The target is a DUF6922 domain-containing protein from Echinicola.

Target sequence: MKPIKSNTTYPNLPQRLFWDFDFDKLDWDKSYRTVIERVIERGTKTEWTEMTRYYGKNLIKSTLKNEINYLPKYAIDLVEQNFGLKRTQLKCYKKTQSRHQHWL

Starting nanobody, numbered sequentially along the chain: QVQLQESGGGLVQAGGSLRLSCAASGSTDGIGIMGWYRQAPGKEREFVAGILRNGKAKYADSVKGRFTISRDNAKNTVYLQMNSLKPEDTAVYYCAVLMGGYVDPVDVETEDYWYWGQGTQVTVSS

The two are predicted to dock like this:
Amino acid sequence: MKPIKSNTTYPNLPQRLFWDFDFDKLDWDKSYRTVIERVIERGTKTEWTEMTRYYGKNLIKSTLKNEINYLPKYAIDLVEQNFGLKRTQLKCYKKTQSRHQHWL
Amino acid sequence: QVQLQESGGGLVQAGGSLRLSCAASGSTDGIGIMGWYRQAPGKEREFVAGILRNGKAKYADSVKGRFTISRDNAKNTVYLQMNSLKPEDTAVYYCAVLMGGYVDPVDVETEDYWYWGQGTQVTVSS
Repeated sequence: MKPIKSNTTYPNLPQRLFWDFDFDKLDWDKSYRTVIERVIERGTKTEWTEMTRYYGKNLIKSTLKNEINYLPKYAIDLVEQNFGLKRTQLKCYKKTQSRHQHWL
Repeated sequence: QVQLQESGGGLVQAGGSLRLSCAASGSTDGIGIMGWYRQAPGKEREFVAGILRNGKAKYADSVKGRFTISRDNAKNTVYLQMNSLKPEDTAVYYCAVLMGGYVDPVDVETEDYWYWGQGTQVTVSS
């Protein structure tokens, strides 16, 4: 699924979230996976809103289900609260459960 | 889901002191910024003080030198020691929590916070 462009050329998200990128050259459409993961892990509530405005809920939910391999526990809690997903639907959670089962 | 409970408010004479506490419960392992805001009748909610997980604190200019914020990460509790209280400090004081905590507390707007407490009344008589 490809990112959906908004009414602006790029999302209004701060450089502090993307310190390890060349921020002026960040391709918001190609990098949607990384941007979504970063905002969910490190973003404020208003930054979540801006991410949602730019990408739309459908792309964010699909990315969480199929593409994001790791989120900390508090971020999983926030995803459940804000996107109506259960943790068992998230790739990052299913991946963690598989590793624990492997060790048993 | 974080629940916040403030305590320690009350009535105090000008020049007096109060210590507010805010205990966080629930999914607390991701709490980054804990802050205090206040709202007087007829006014907008305003920043008082904020503290990062590493203990670095920021204050509104109106309270610098009189108020001290601190936190106990083991108890997930934030404190506000309020000294030299003035009638203009009268307000409902609210505890707020931002998850992650990768932003300067003075740059955080009220809409940025994920969780808020119910508030505790502080009344300073002249």

Every structure and binding outcome here is computed, and none has been measured.

## Variant 1: D29G, V103Y

With D29G in CDR1 and V103Y in CDR3, the nanobody is predicted to bind worse than the starting design, which remains the incumbent. Its V103 rests against target R16. Tyrosine keeps that contact, adds target R42 and T44, and hydrogen-bonds to the target backbone. But binder Q1 leaves target Q81, and glycine gives up D29's faint touch on target K73 and Y74. Extra contacts need not add up to a better design.

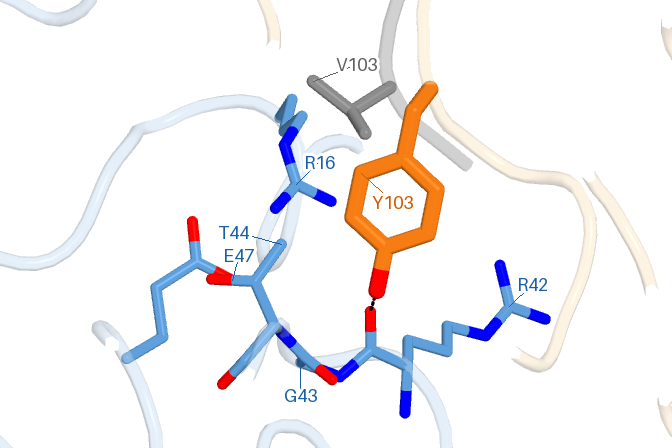
V103Y near target R16, R42, G43 and T44, with the old side chain gray, the new one orange and target residues blue. Each close-up shows one of several predicted models, with close polar atoms joined by dashes; the description keeps to bonds found in a majority of the models.

## Variant 2: N54S, G101R, W114F

Combining N54S in CDR2 with G101R and W114F in CDR3 makes predicted binding worse. Binder position 54 has no lasting target contact either way. The new arginine sits near target R42, where like charges may repel. Binder W114 lies against target T44, K45, W48, L78 and N82, and the smaller phenylalanine misses N82. Binder V103 also loses target R16.

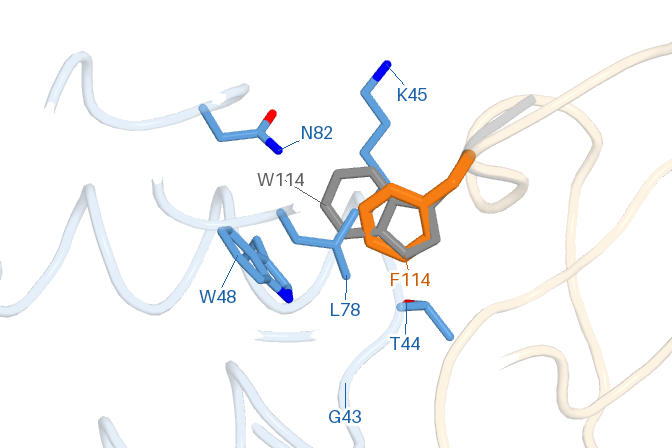
W114F among target T44, K45, W48, L78 and N82.

## Variant 3: G101R, W114F

G101R and W114F without the CDR2 mutation are also predicted to bind worse than the incumbent. The same charges meet and the same contacts disappear. N54S is therefore not needed for the decline, though the other two cannot be separated.

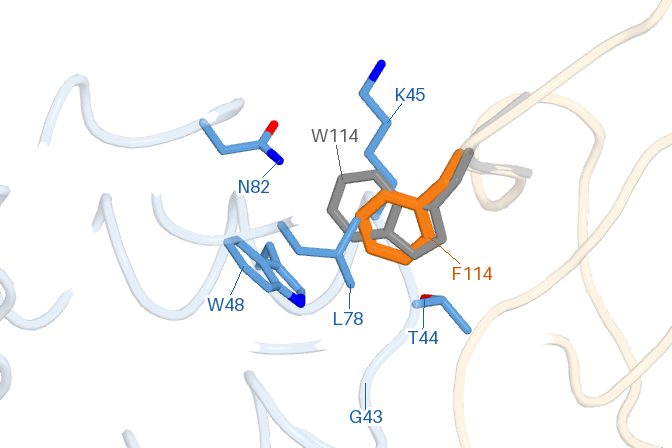
W114F beside target K45, W48, L78 and N82.

## Variant 4: V103I, E109R

The CDR3 pair V103I and E109R is predicted to bind better and becomes the incumbent. Isoleucine offers a slightly larger hydrophobic side chain to target R16, while arginine grazes target T46, which the glutamate did not steadily reach. These small differences do little to explain the gain.

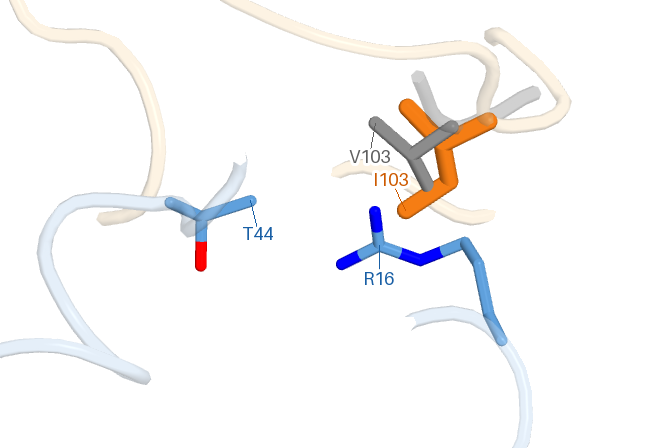
V103I near target R16 and T44.

## Variant 5: G101H, Y102G, P105S

Predicted binding gets better with G101H, Y102G and P105S in CDR3, and all three carry forward. Binder G101 had no stable partner. Histidine hydrogen-bonds to target E41, nestles against E41, P72 and Y74, and adds bonds from its own backbone to E41 and Y74. A ring that is both flat and polar plausibly suits this mixed patch.

Binder positions 102 and 105 make little or no contact before or after, but may reshape the loop. Elsewhere, binder R109 bonds to target T46 and binder I103 leaves target R16.

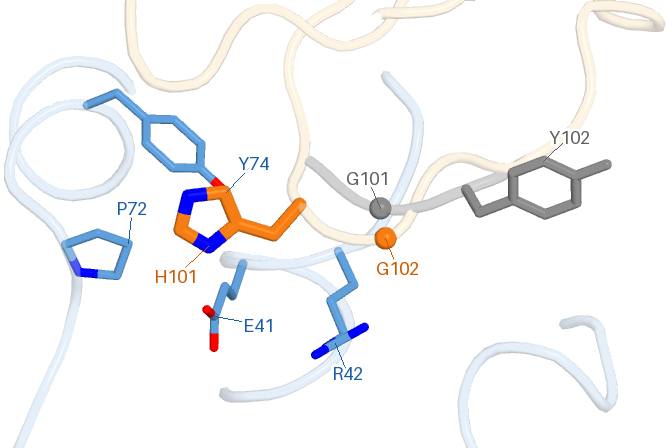
G101H and Y102G by target E41, R42, P72 and Y74.

## Variant 6: S27A, G30E

Two CDR1 mutations, S27A and G30E, yield a design predicted to bind far worse. Alanine still touches target Y74 but lacks the hydroxyl that bonded to target K73 and D77. Glutamate forms a salt bridge with target R42, yet binder H101 loses its hydrogen bonds to target E41 and binder M99 leaves target L78. The new bridge may come at the cost of CDR3's fit.

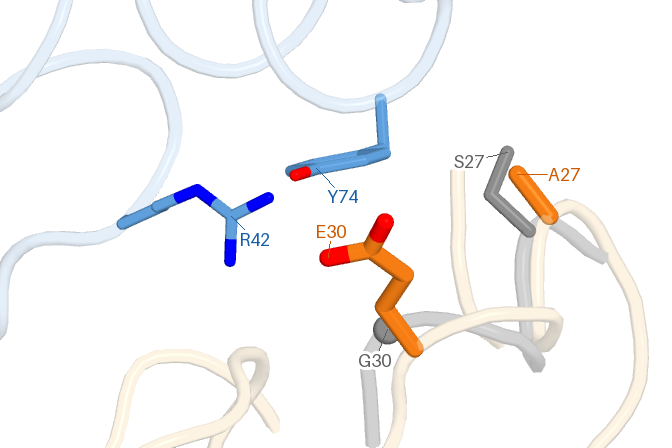
S27A and G30E near target R42 and Y74, with the old binder laid onto the new pose.

## Variant 7: H101R, W114F

This variant carries H101R and W114F and is predicted to bind worse. Arginine keeps the histidine's packing and makes a salt bridge with target E41, but the backbone bond to target Y74 goes. Phenylalanine picks up target T44 and again falls short of N82, and binder R109 releases target T46.

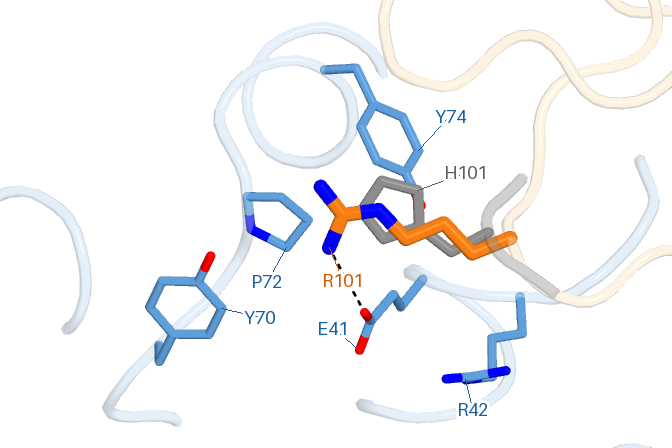
H101R among target E41, R42, P72 and Y74.

## Variant 8: L98V, T110E

With L98V and T110E in CDR3, the nanobody is predicted to bind better and takes over as incumbent. The shorter valine loses leucine's contact with target T44, and binder position 110 stays clear of the target. Binder D112 trades a hydrogen bond to T44 for one to the backbone of target K45, while binder R109 leaves target T46. The contacts offer no clear reason for the improvement.

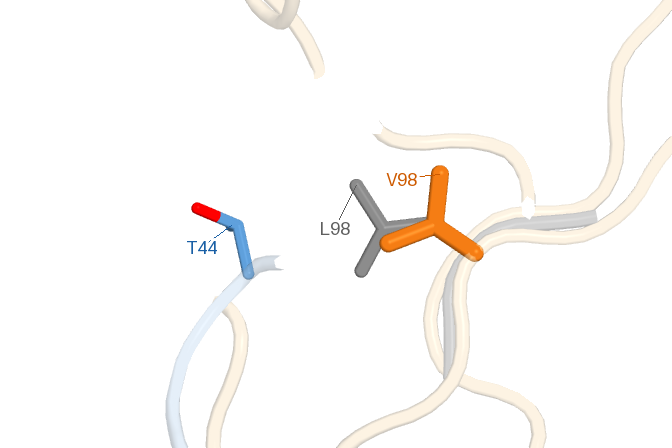
L98V next to target T44.

## Variant 9: S27A, D104T, E111G

S27A, D104T and E111G together leave predicted binding about the same, so the incumbent stays. Alanine drops the hydrogen bonds to target K73 and D77, threonine the salt bridge to target R16, and glycine the bond to target T46. These links seem dispensable, perhaps because water can satisfy the same polar groups. That casts suspicion on G30E in variant 6.

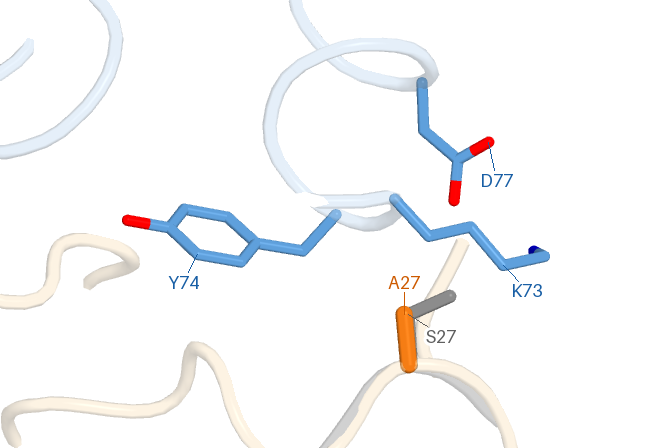
S27A beside target K73, Y74 and D77.

## Variant 10: G30F, E111D

The design bearing G30F and E111D is predicted to bind far worse. Phenylalanine presses on target Y74, which glycine only brushed, and the shorter aspartate loses the bond to target T46. Binder D29 also engages Y74, while binder H101 loses target P72 and a hydrogen bond to E41. Crowding from CDR1 may be displacing the histidine.

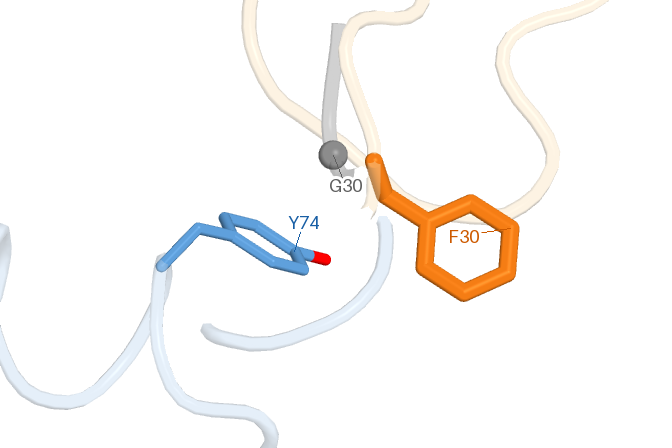
G30F against target Y74.

## Variant 11: G30N, D104V, Y115F

Making G30N, D104V and Y115F at once leaves predicted binding far worse. Asparagine leans on target Y74, and binder M99 loses both Y74 and target L78. Valine cannot keep the salt bridge to target R16. Without tyrosine's hydroxyl, binder position 115 holds L78 but loses target Q81. Each side chain tried in place of binder G30 has accompanied a large decline, though never alone.

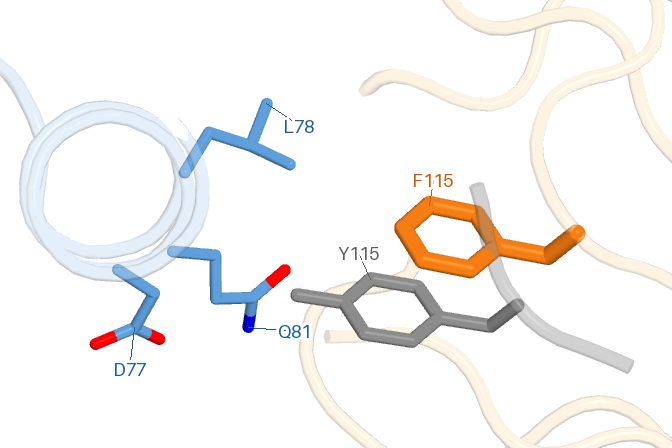
Y115F near target D77, L78 and Q81.

## Variant 12: H101P, R109I

H101P with R109I is predicted to bind far worse. Proline has neither a backbone NH nor a polar side chain, and of the histidine's network only packing on target Y74 survives. Binder position 109 merely skims target T46 either way, making the proline the likelier cause.

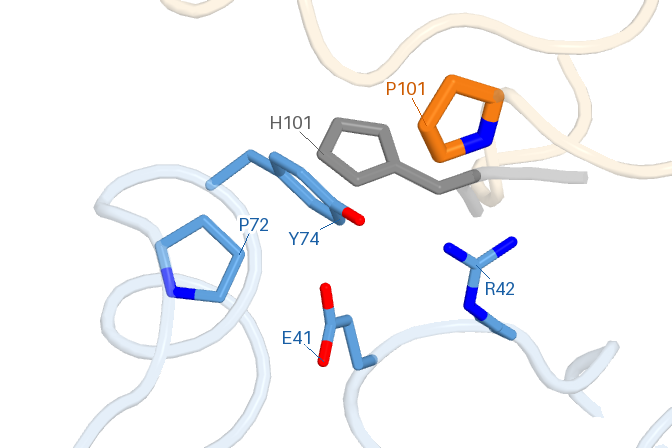
H101P by target E41, R42, P72 and Y74.

## Variant 13: G102R, W114H

For G102R plus W114H, the prediction is far worse binding. Arginine puts positive charge against target R42, where glycine hardly touched. Histidine, smaller and more polar than tryptophan, retains target K45 and L78 but loses W48 and N82. Binder M99 also slips off L78.

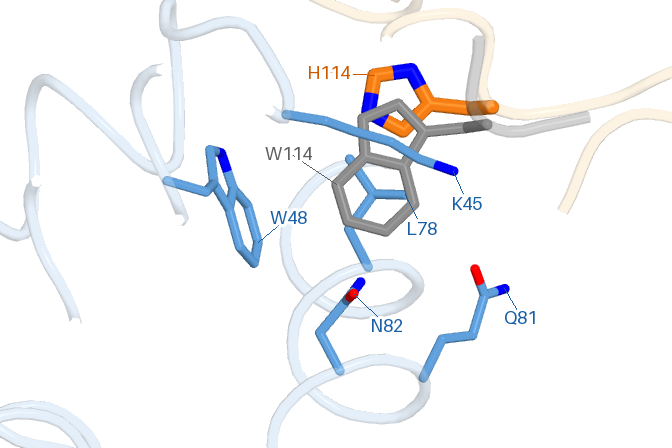
W114H among target K45, W48, L78 and N82.

## Variant 14: D29S, W114R, Y115R

D29S, W114R and Y115R give a nanobody predicted to bind far worse. No reliable bound arrangement emerges, so new contacts cannot be read. Binder D29 was peripheral, but both aromatic rings lay on target L78, and charged arginines probably suit that hydrophobic surface poorly.

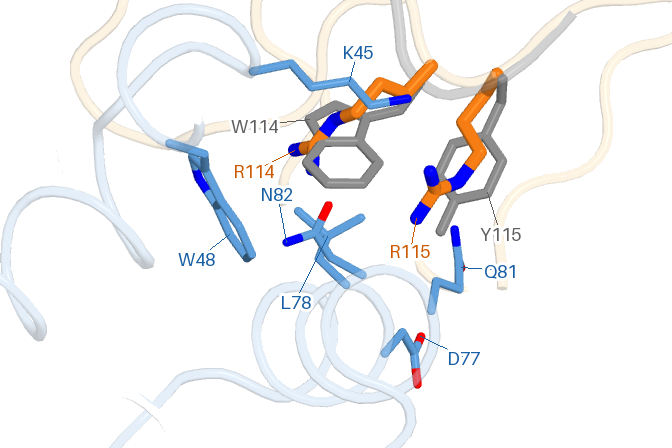
W114R and Y115R near target K45, W48, L78 and Q81, with the variant laid onto the earlier design's pose.

## Variant 15: D29P, D112I

Pairing D29P with D112I makes predicted binding far worse, and the binder's placement is again uncertain. Binder D112 lay against target T44 and hydrogen-bonded to T46 and the backbone of K45 and T46. Isoleucine's side chain cannot accept such bonds, although proline may also distort CDR1.

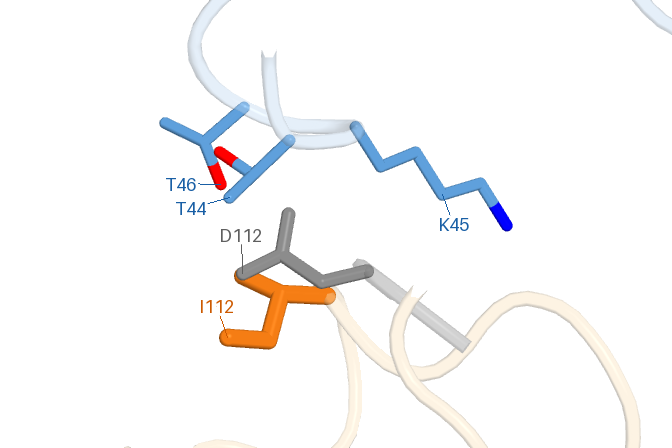
D112I beside target T44, K45 and T46.

## Variant 16: H101G, W114F

With H101G and W114F, the design is predicted to bind far worse. Glycine preserves the backbone bonds to target E41 and Y74, but the histidine's packing and side-chain bond vanish. Phenylalanine loses target W48 and N82. Backbone bonds apparently cannot make up for less side-chain coverage at both sites.

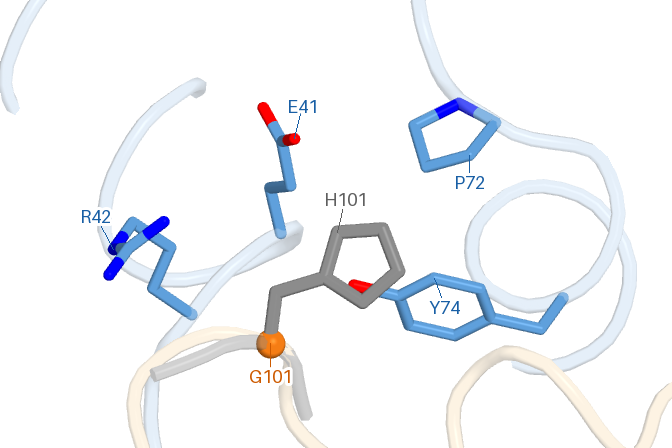
H101G near target E41, R42, P72 and Y74.

## What this target wants

The best design is variant 8, which carries L98V, G101H, Y102G, V103I, P105S, E109R and T110E. It has a confidently modelled interface and is predicted to bind far better than the start.

Final sequence: QVQLQESGGGLVQAGGSLRLSCAASGSTDGIGIMGWYRQAPGKEREFVAGILRNGKAKYADSVKGRFTISRDNAKNTVYLQMNSLKPEDTAVYYCAVVMGHGIDSVDVREEDYWYWGQGTQVTVSS

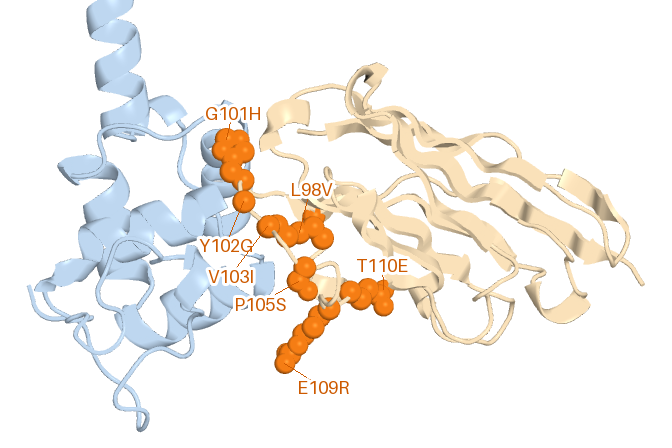
The final complex, with the target pale blue, the binder pale orange and side chains that differ from the start as orange spheres.

Mutations always came in groups, so individual roles are inferred. The predictions favor an interface carried by CDR3: a polar ring, H101, against target E41, P72 and Y74; a large aromatic, W114, across target K45, W48, L78 and N82; and a hydrogen-bond acceptor, D112, at target K45 and T46. Hydrophobic M99 covers target Y74 and L78, while Y115 adds a ring on L78 and a hydroxyl for Q81. The polar contacts of binder S27, D104 and E111 appear optional.

The predictions disfavor replacing binder G30, putting positive charge beside target R42, or shrinking the rings at binder positions 101 and 114. They also argue against trading those established contacts for new ones nearby.